The target is a sugar phosphate isomerase/epimerase from unclassified Burkholderiales.

Target sequence: MNLRCDFSADLPGAPATAQTIAQIVLSPRMPYALREWRRMAASAQAAGFEVSTWRDPRVPEAEWQAAVGVAELPELRTAPILPMELAKACGVLNHAPATVLARCGHGHPWPILGVMPDAAWLQLLDARRIDLEQVPCP

Starting minibinder sequence: MSEFLKFLDELEKLVSPTAKAVLKEKRKEYIKVVEEGYDVEEYFSIEVLKKEFEHNAKFHPEIYIKGDSKKFFDFLRRN

Here is the predicted structure of the unmutated complex.
């Protein structure tokens, strides 16, 4: 019932981390999402987040590989698939790129949905980092 | 015109210039998804967008709201 939406901590084999994480869910069926991913990821890194990128589970492997190839984003070829039930529970199936900012096994309760111009993106990243730094780590 | 685009048109009247730029990106993405022939209901949700904007504007009104915040929140909470 209390899903935390720190994707790696919610899956087997990955411990929670005190590092703030920007967890970006992508769909190649939202072509502007792939085009803007590198910029949004770089801005999140500059804001102090480690970026973790995940595939929309509705996208077949061949479609993903073709799209990341066309977009010239080889760093995305091995992005993990987000399980459907986790994607639904965390509200990230709509408006890709969909971002959950997380820390210490807890995702921020409000996902950031869609391509974000840098002015809005950087402001939200900074505000959410402050919120997340208040989360106690086990 | 789709209900999603009509919703964006109305919301755009109530948001800051920064949030307006966000809505312009959502409009572009919606149009592209329609052009590619995908089921737009799988990728866009008015209810999810309402929740996103309501939550974000509650904690960061200076990023999202232009002018009267009551009108903004009343619009988002309206069915």
């Amino acid at each position: 019932m209390n899903l935390r939406c720190d994707f790696s901590a919610d899956l087997p084999g990955a411990p929670a981390t005190a590092q703030t994480i920007a967890q970006i869910v992508l769909s190649p069926r939202m072509p502007y999402a792939l085009r803007e991913w590198r910029r949004m990821a770089a801005s999140a890194q500059a804001a102090g987040f480690e970026v973790s990128t995940w595939r929309d589970p509705r996208v077949p492997e061949a479609e993903w590989q073709a799209a990341v190839g066309v977009a010239e984003l080889p760093e995305l070829r091995t992005a993990p698939i987000l399980p459907m039930e986790l994607a639904k529970a965390c509200g990230v199936l709509n408006h890709a790129p969909a971002t959950v900012l997380a820390r210490c096994g807890h995702g921020h309760p409000w996902p950031i949905l869609g391509v974000m111009p840098d002015a809005a993106w950087l402001q939200l990243l900074d505000a959410r980092r402050i919120d997340l730094e208040q989360v106690p780590c086990p | 015109m789709s209900e999603f685009l009509k919703f964006l048109d109305e919301l755009e009247k109530l948001v800051s210039p920064t949030a307006k730029a966000v809505l312009k990106e959502k409009r572009k993405e919606y149009i592209k998804v329609v052009e590619e022939g995908y089921d737009v209901e799988e990728y866009f949700s008015i209810e999810v967008l309402k929740k996103e904007f309501e939550h974000n504007a509650k904690f960061h009104p200076e990023i999202y709201i232009k002018g009267d915040s009551k009108k903004f929140f009343d619009f988002l909470r309206r069915n």

However plausible they seem, the structures and binding effects described here are computed predictions, not measurements.

Introducing Glu52→Lys into the binder is predicted to lower binding sharply. In the starting design, which serves as the first reference, this helix 4 glutamate lies against target Leu113 and hydrogen-bonds to its backbone. Lysine cannot accept a hydrogen bond, which may matter, but the variant cannot be placed reliably enough to tell.

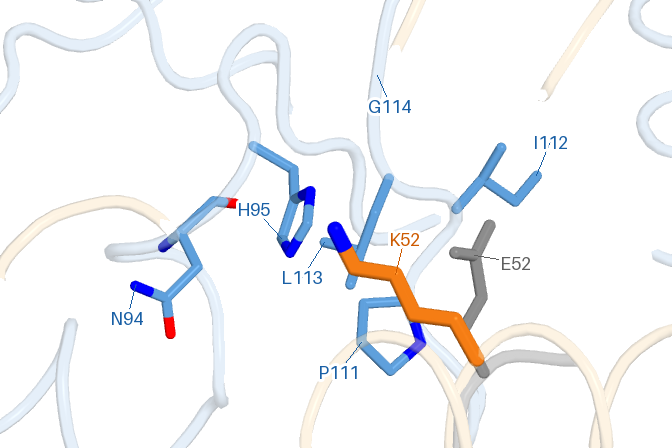
Glu52→Lys overlaid on the reference pose near target His95 and Leu113, with the old side chain gray, the new one orange and target residues blue. Each close-up shows one of several predicted models, with close polar atoms joined by dashes; the text follows the consensus of the predictions, so the two can differ.

His55→Thr is expected to strengthen the complex greatly. The histidine, also in helix 4, rests on target Trp110, whereas threonine meets Pro111 and Leu113. The binder shifts, and its Asn56 gains a hydrogen bond to the Leu113 backbone. The shorter side chain probably lets the helix settle against this target strand. The variant becomes the reference.

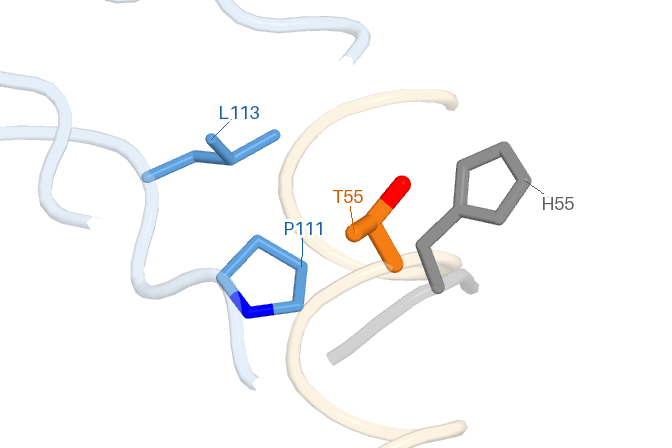
His55→Thr beside target Pro111 and Leu113, with the old binder overlaid on the new pose.

For Thr18→Asn, the model gives severely impaired binding. Both residues reach from helix 2 to touch target Ala120 and hydrogen-bond to Gln123, but asparagine loses the close fit against Gln123. Binder Phe59, His60 and Tyr64 also lose contacts. The hydrogen bond alone seems insufficient, and threonine stays.

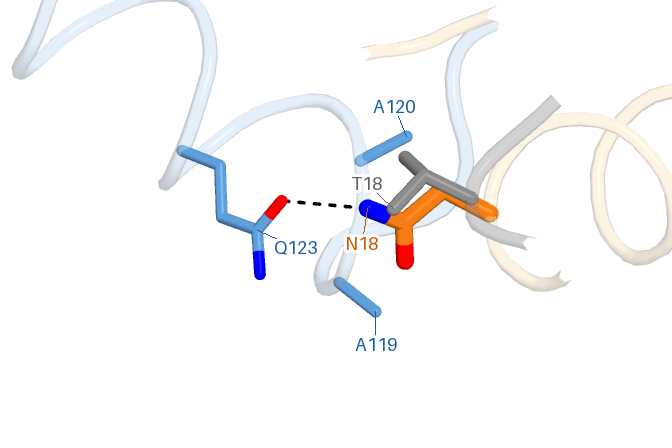
Thr18→Asn beside target Ala119, Ala120 and Gln123.

Introducing Lys32→Ile/Tyr38→Phe/Glu62→Ser lowers predicted binding steeply. In the reference, binder Lys32 touches target Tyr32 near the like-charged Arg35, binder Tyr38 grazes target Pro31, and binder Glu62 forms a salt bridge from a loop to target Arg128. Losing that bridge is a plausible cost, but the variant has no dependable pose and the changes cannot be separated.

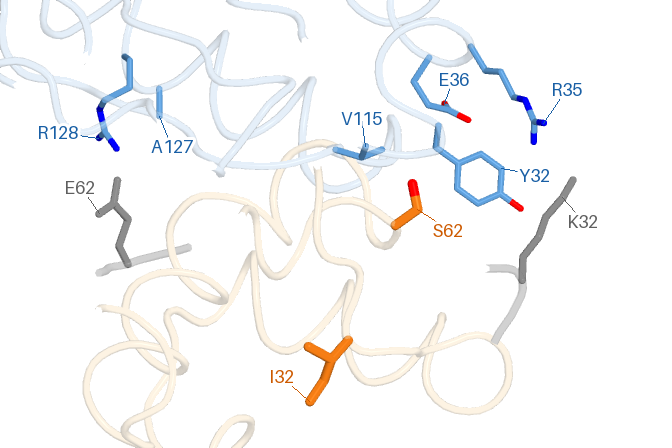
Glu62→Ser and Lys32→Ile overlaid on the reference pose near target Tyr32, Arg35 and Arg128.

Val33→Asn is expected to weaken the complex greatly. The helix 2 valine sits against target Pro31, while asparagine finds no lasting partner. A polar amide is probably a poor match for the nonpolar proline ring, and a new salt bridge from binder Glu29 to target Arg35 does not compensate.

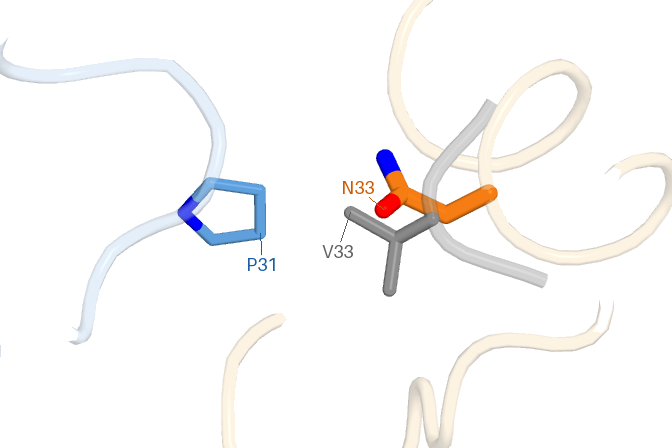
Val33→Asn beside target Pro31.

Modelling Ala21→Lys yields much poorer binding. The helix 2 alanine only brushes target Pro117, and lysine extends to Ala119. Farther along the helix, binder Lys32 and Val33 lose target Tyr32 and Pro31, suggesting that the long side chain is accommodated at the expense of more useful contacts.

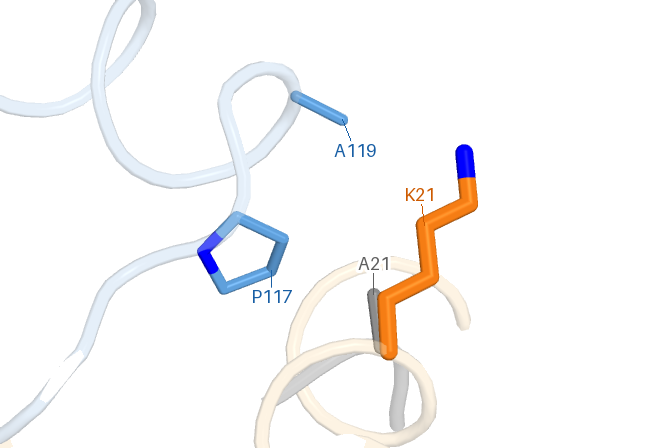
Ala21→Lys beside target Pro117 and Ala119.

Introducing Ile63→Leu raises predicted binding. Either isomer at this loop position lies against target Gln123 and Leu124. Elsewhere, binder Asn56 gains target Ile112, while binder Val22 loses target Pro117. Leucine's branching may fit the target helix better, though the contacts offer no clear explanation. This variant is the new reference.

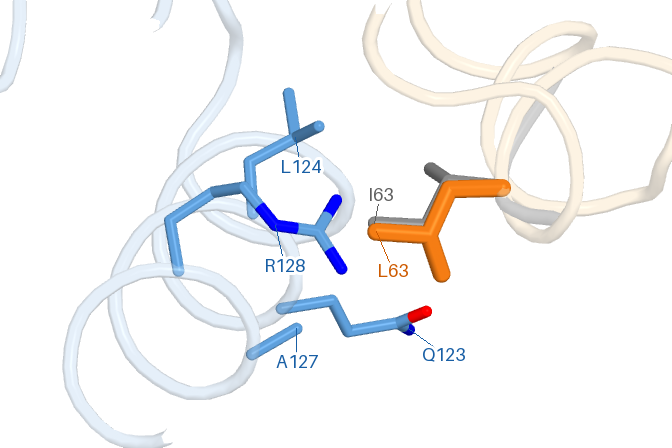
Ile63→Leu beside target Gln123, Leu124 and Ala127.

Glu25→Phe/Glu36→Trp/Tyr43→Glu is expected to leave the complex far weaker. In helix 2, Phe25 removes a like charge near the target's Glu36 and adds contact with it and Val115, but Trp36 finds no steady partner. In helix 3, position 43 trades target Pro31 for Met30 and Tyr32. Binder Asn56 and Phe59 lose packing along target Pro111 to Leu113, which may outweigh the gains.

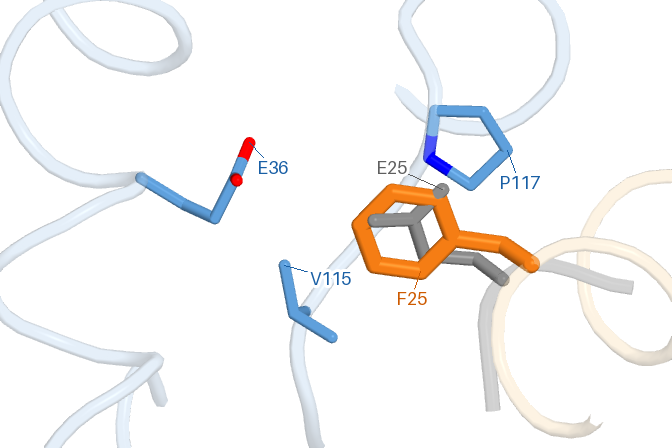
Glu25→Phe beside target Glu36, Val115 and Pro117.

For Thr18→Ile, the model returns strongly impaired binding. Isoleucine preserves contact with target Ala120 and Gln123 but has no hydroxyl to bond with the glutamine. Taken with the asparagine variant, this suggests that the site favors threonine's combination of compact shape and hydrogen bonding.

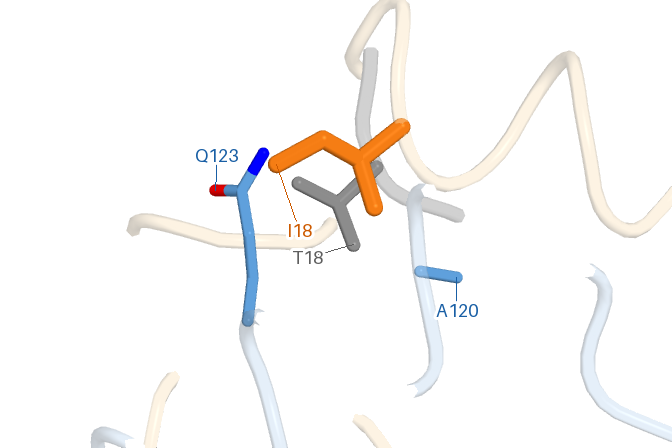
Thr18→Ile beside target Ala120 and Gln123.

Introducing Glu29→Tyr/Lys51→Ile/His60→Val is predicted to lower binding drastically. Binder Tyr29 spreads over target Met30, Pro31 and Tyr32, and binder Ile51 reaches target Trp110. The loop histidine, however, nests among target Trp110, Ile112, Leu124 and Arg128, hydrogen-bonding to Arg128 and the Pro111 backbone. Valine touches only Gln123 and Leu124, and the binder shifts. The lost network is a likely cause, although His60 is not changed alone.

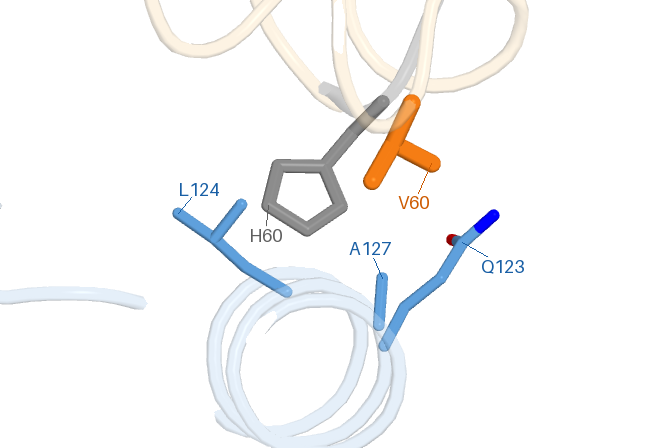
His60→Val near target Gln123 and Leu124, with the old binder overlaid on the new pose.

Thr55→Glu is expected to weaken the complex severely. Glutamate leaves target Pro111 and Leu113 for Trp110, the partner of the original histidine. The pose moves, and binder Asn56 loses its bond to the Leu113 backbone. Both longer side chains thus appear to keep helix 4 from its favored seat.

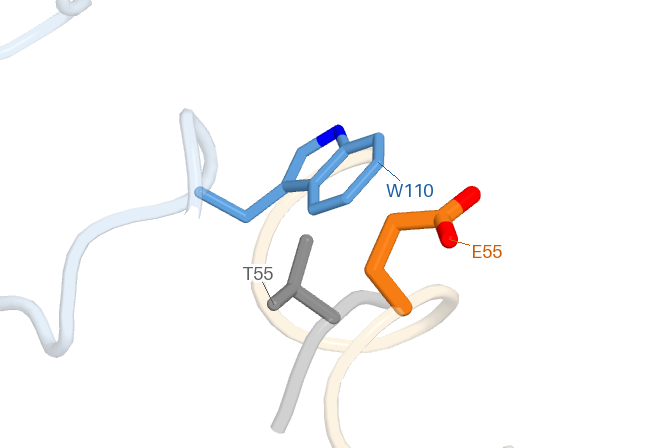
Thr55→Glu beside target Trp110, with the old binder overlaid on the new pose.

Modelling Ala21→Leu/Lys32→Ile/Val33→Ala gives improved binding. Leu21, like alanine, only skims target Pro117 and Ala119. Ile32 covers target Pro31 as well as Tyr32, and Ala33 still reaches Pro31. Binder Glu29 gains contact with Pro31 and a hydrogen bond to the Tyr32 backbone. Helix 2 seems to fit this patch more closely, though no single change can take the credit. All three pass into the reference.

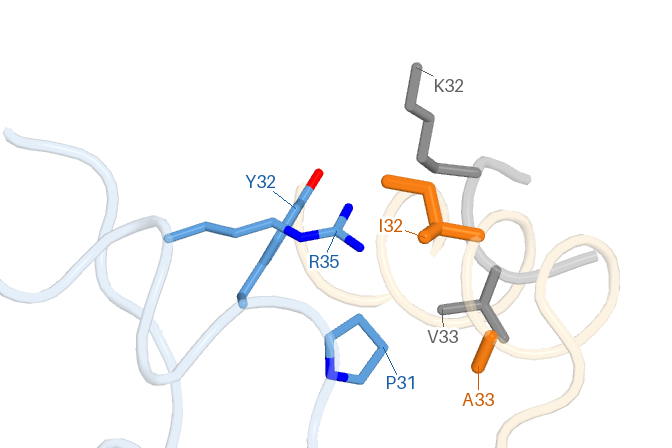
Lys32→Ile and Val33→Ala beside target Pro31, Tyr32 and Arg35.

Introducing Ala33→Leu lowers predicted binding. Leucine touches target Tyr32 in addition to Pro31, but binder Glu29 and Ile32 lose Pro31, and Glu29 gives up its hydrogen bond to the target backbone. The added bulk probably props its neighbors away from the surface.

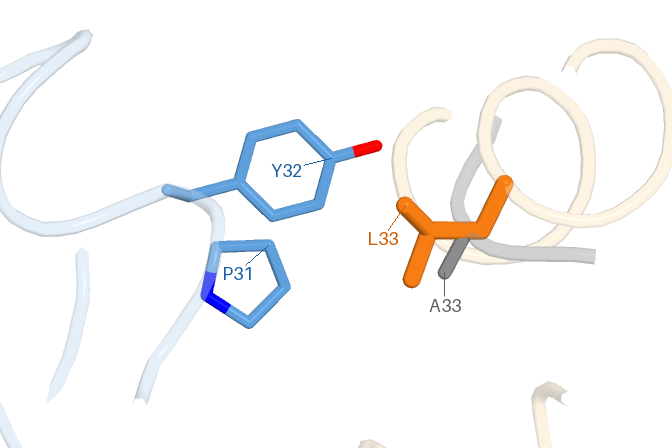
Ala33→Leu beside target Pro31 and Tyr32, with the old binder overlaid on the new pose.

Tyr38→His is expected to weaken the complex. In the current reference, this loop tyrosine stretches along target Arg29, Met30 and Pro31 and hydrogen-bonds to Arg35. Histidine keeps only Pro31, presumably because its smaller ring cannot span the same distance.

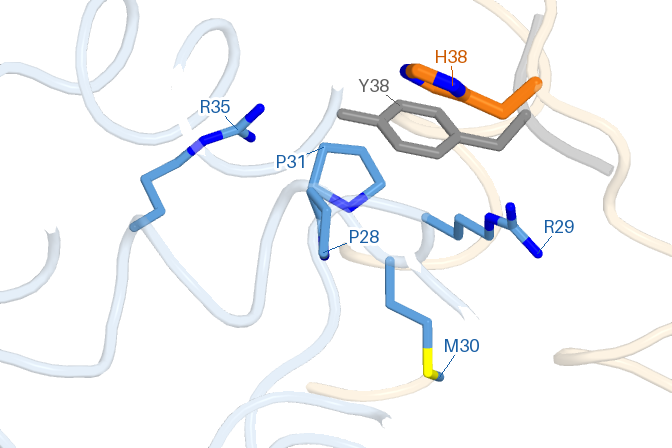
Tyr38→His beside target Arg29, Met30, Pro31 and Arg35.

For Val48→Ala, the model shows greatly impaired binding. The helix 4 valine leans on target Asn94, whereas alanine scarcely reaches His95. Binder Glu29 and Ile32 also slip from target Pro31, so valine's bulk may help support the wider interface.

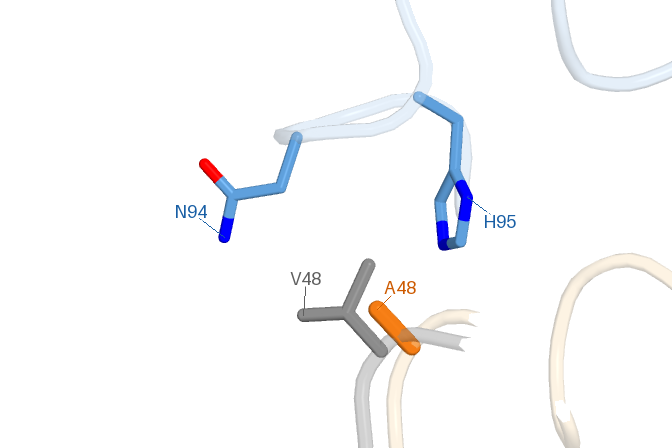
Val48→Ala beside target Asn94 and His95.

Introducing Glu36→Lys into binder helix 2 is predicted to lower binding. The glutamate now forms a salt bridge with target Arg35, while lysine makes no stable contact. Replacing an attractive charge with a repulsive one is the simplest interpretation.

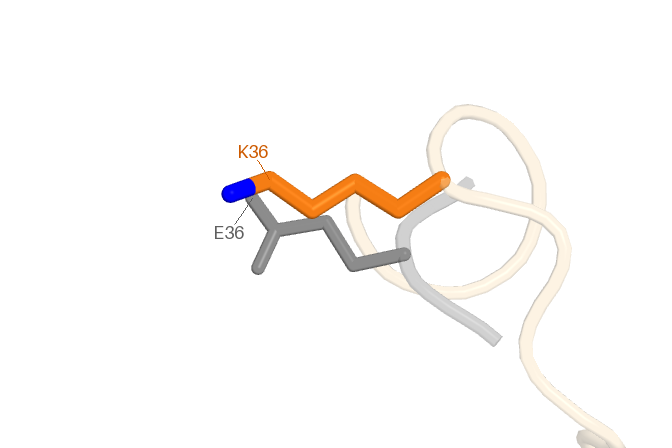
Glu36→Lys, with the old binder overlaid on the new pose and no target residue near enough to draw.

Ile32→Thr/Phe44→His/Tyr64→Ile is expected to give a weaker complex. Threonine keeps target Pro31 and Tyr32 and hydrogen-bonds to the latter, though binder Glu29 loses its own bond there. His44 in helix 3 retains little of phenylalanine's contact with target Met30 and Pro31, and loop residue Ile64 hardly reaches the tyrosine's partner, target Leu124. Thinner nonpolar packing may explain the combined result.

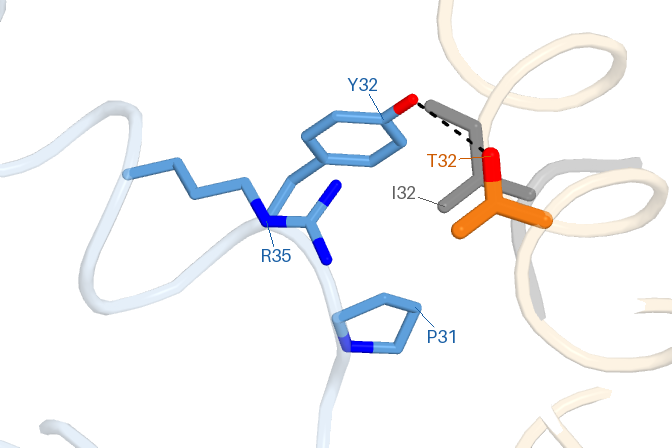
Ile32→Thr beside target Pro31, Tyr32 and Arg35.

Modelling Glu36→Asp/Glu42→Ser/Glu52→His gives far poorer binding. The shorter Asp36 loses the salt bridge to target Arg35, and Ser42 in helix 3 loses the hydrogen bonding to target Asn94. His52 reproduces glutamate's contacts with target His95 and Leu113. The lost polar links seem the likelier cause, but a cost from His52 cannot be excluded.

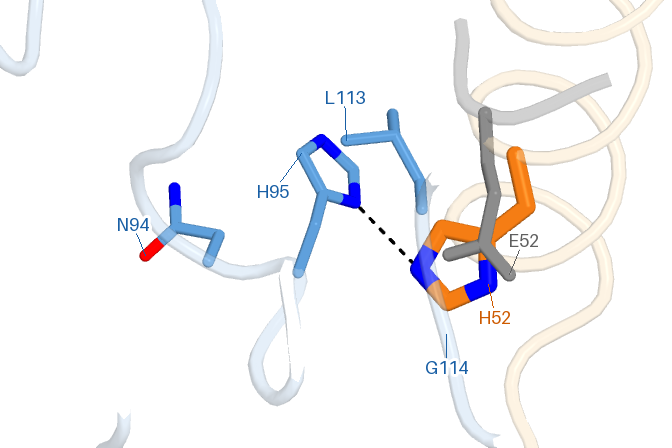
Glu52→His beside target Asn94, His95 and Leu113.

The best design overall carries Ala21→Leu/Lys32→Ile/Val33→Ala/His55→Thr/Ile63→Leu. It is predicted to bind far better than the starting design, with a confidently modelled interface.

Final sequence: MSEFLKFLDELEKLVSPTAKLVLKEKRKEYIIAVEEGYDVEEYFSIEVLKKEFETNAKFHPELYIKGDSKKFFDFLRRN

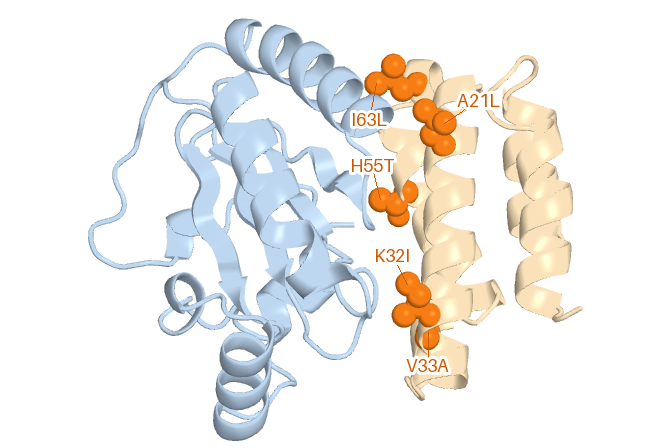
The final complex, with the target pale blue, the binder pale orange and side chains that differ from the start as orange spheres.

The predictions favor a binder that seats helix 4 along the target strand from Trp110 to Leu113. Threonine at binder position 55 is the clearest preference, accompanied by a hydrogen bond from Asn56 to the target backbone. Nearby, leucine is preferred to isoleucine at 63. Binder His60 and Glu62 engage target Arg128, although the evidence for their importance comes only from combined changes.

Around target Pro31 and Tyr32, the favored combination is nonpolar Ile32, small Ala33 and aromatic Tyr38 and Phe44, with binder Glu36 pairing with target Arg35. Binder Glu42, Val48 and Glu52 supply hydrogen bonds and packing at target Asn94 and His95, and binder Thr18 offers a hydroxyl to target Gln123. The predictions disfavor lysine at binder positions 21, 36 and 52, histidine or glutamate at 55, asparagine or leucine at 33, and shrinking Tyr38 or Val48. They also caution against gaining a local contact at the price of established ones nearby.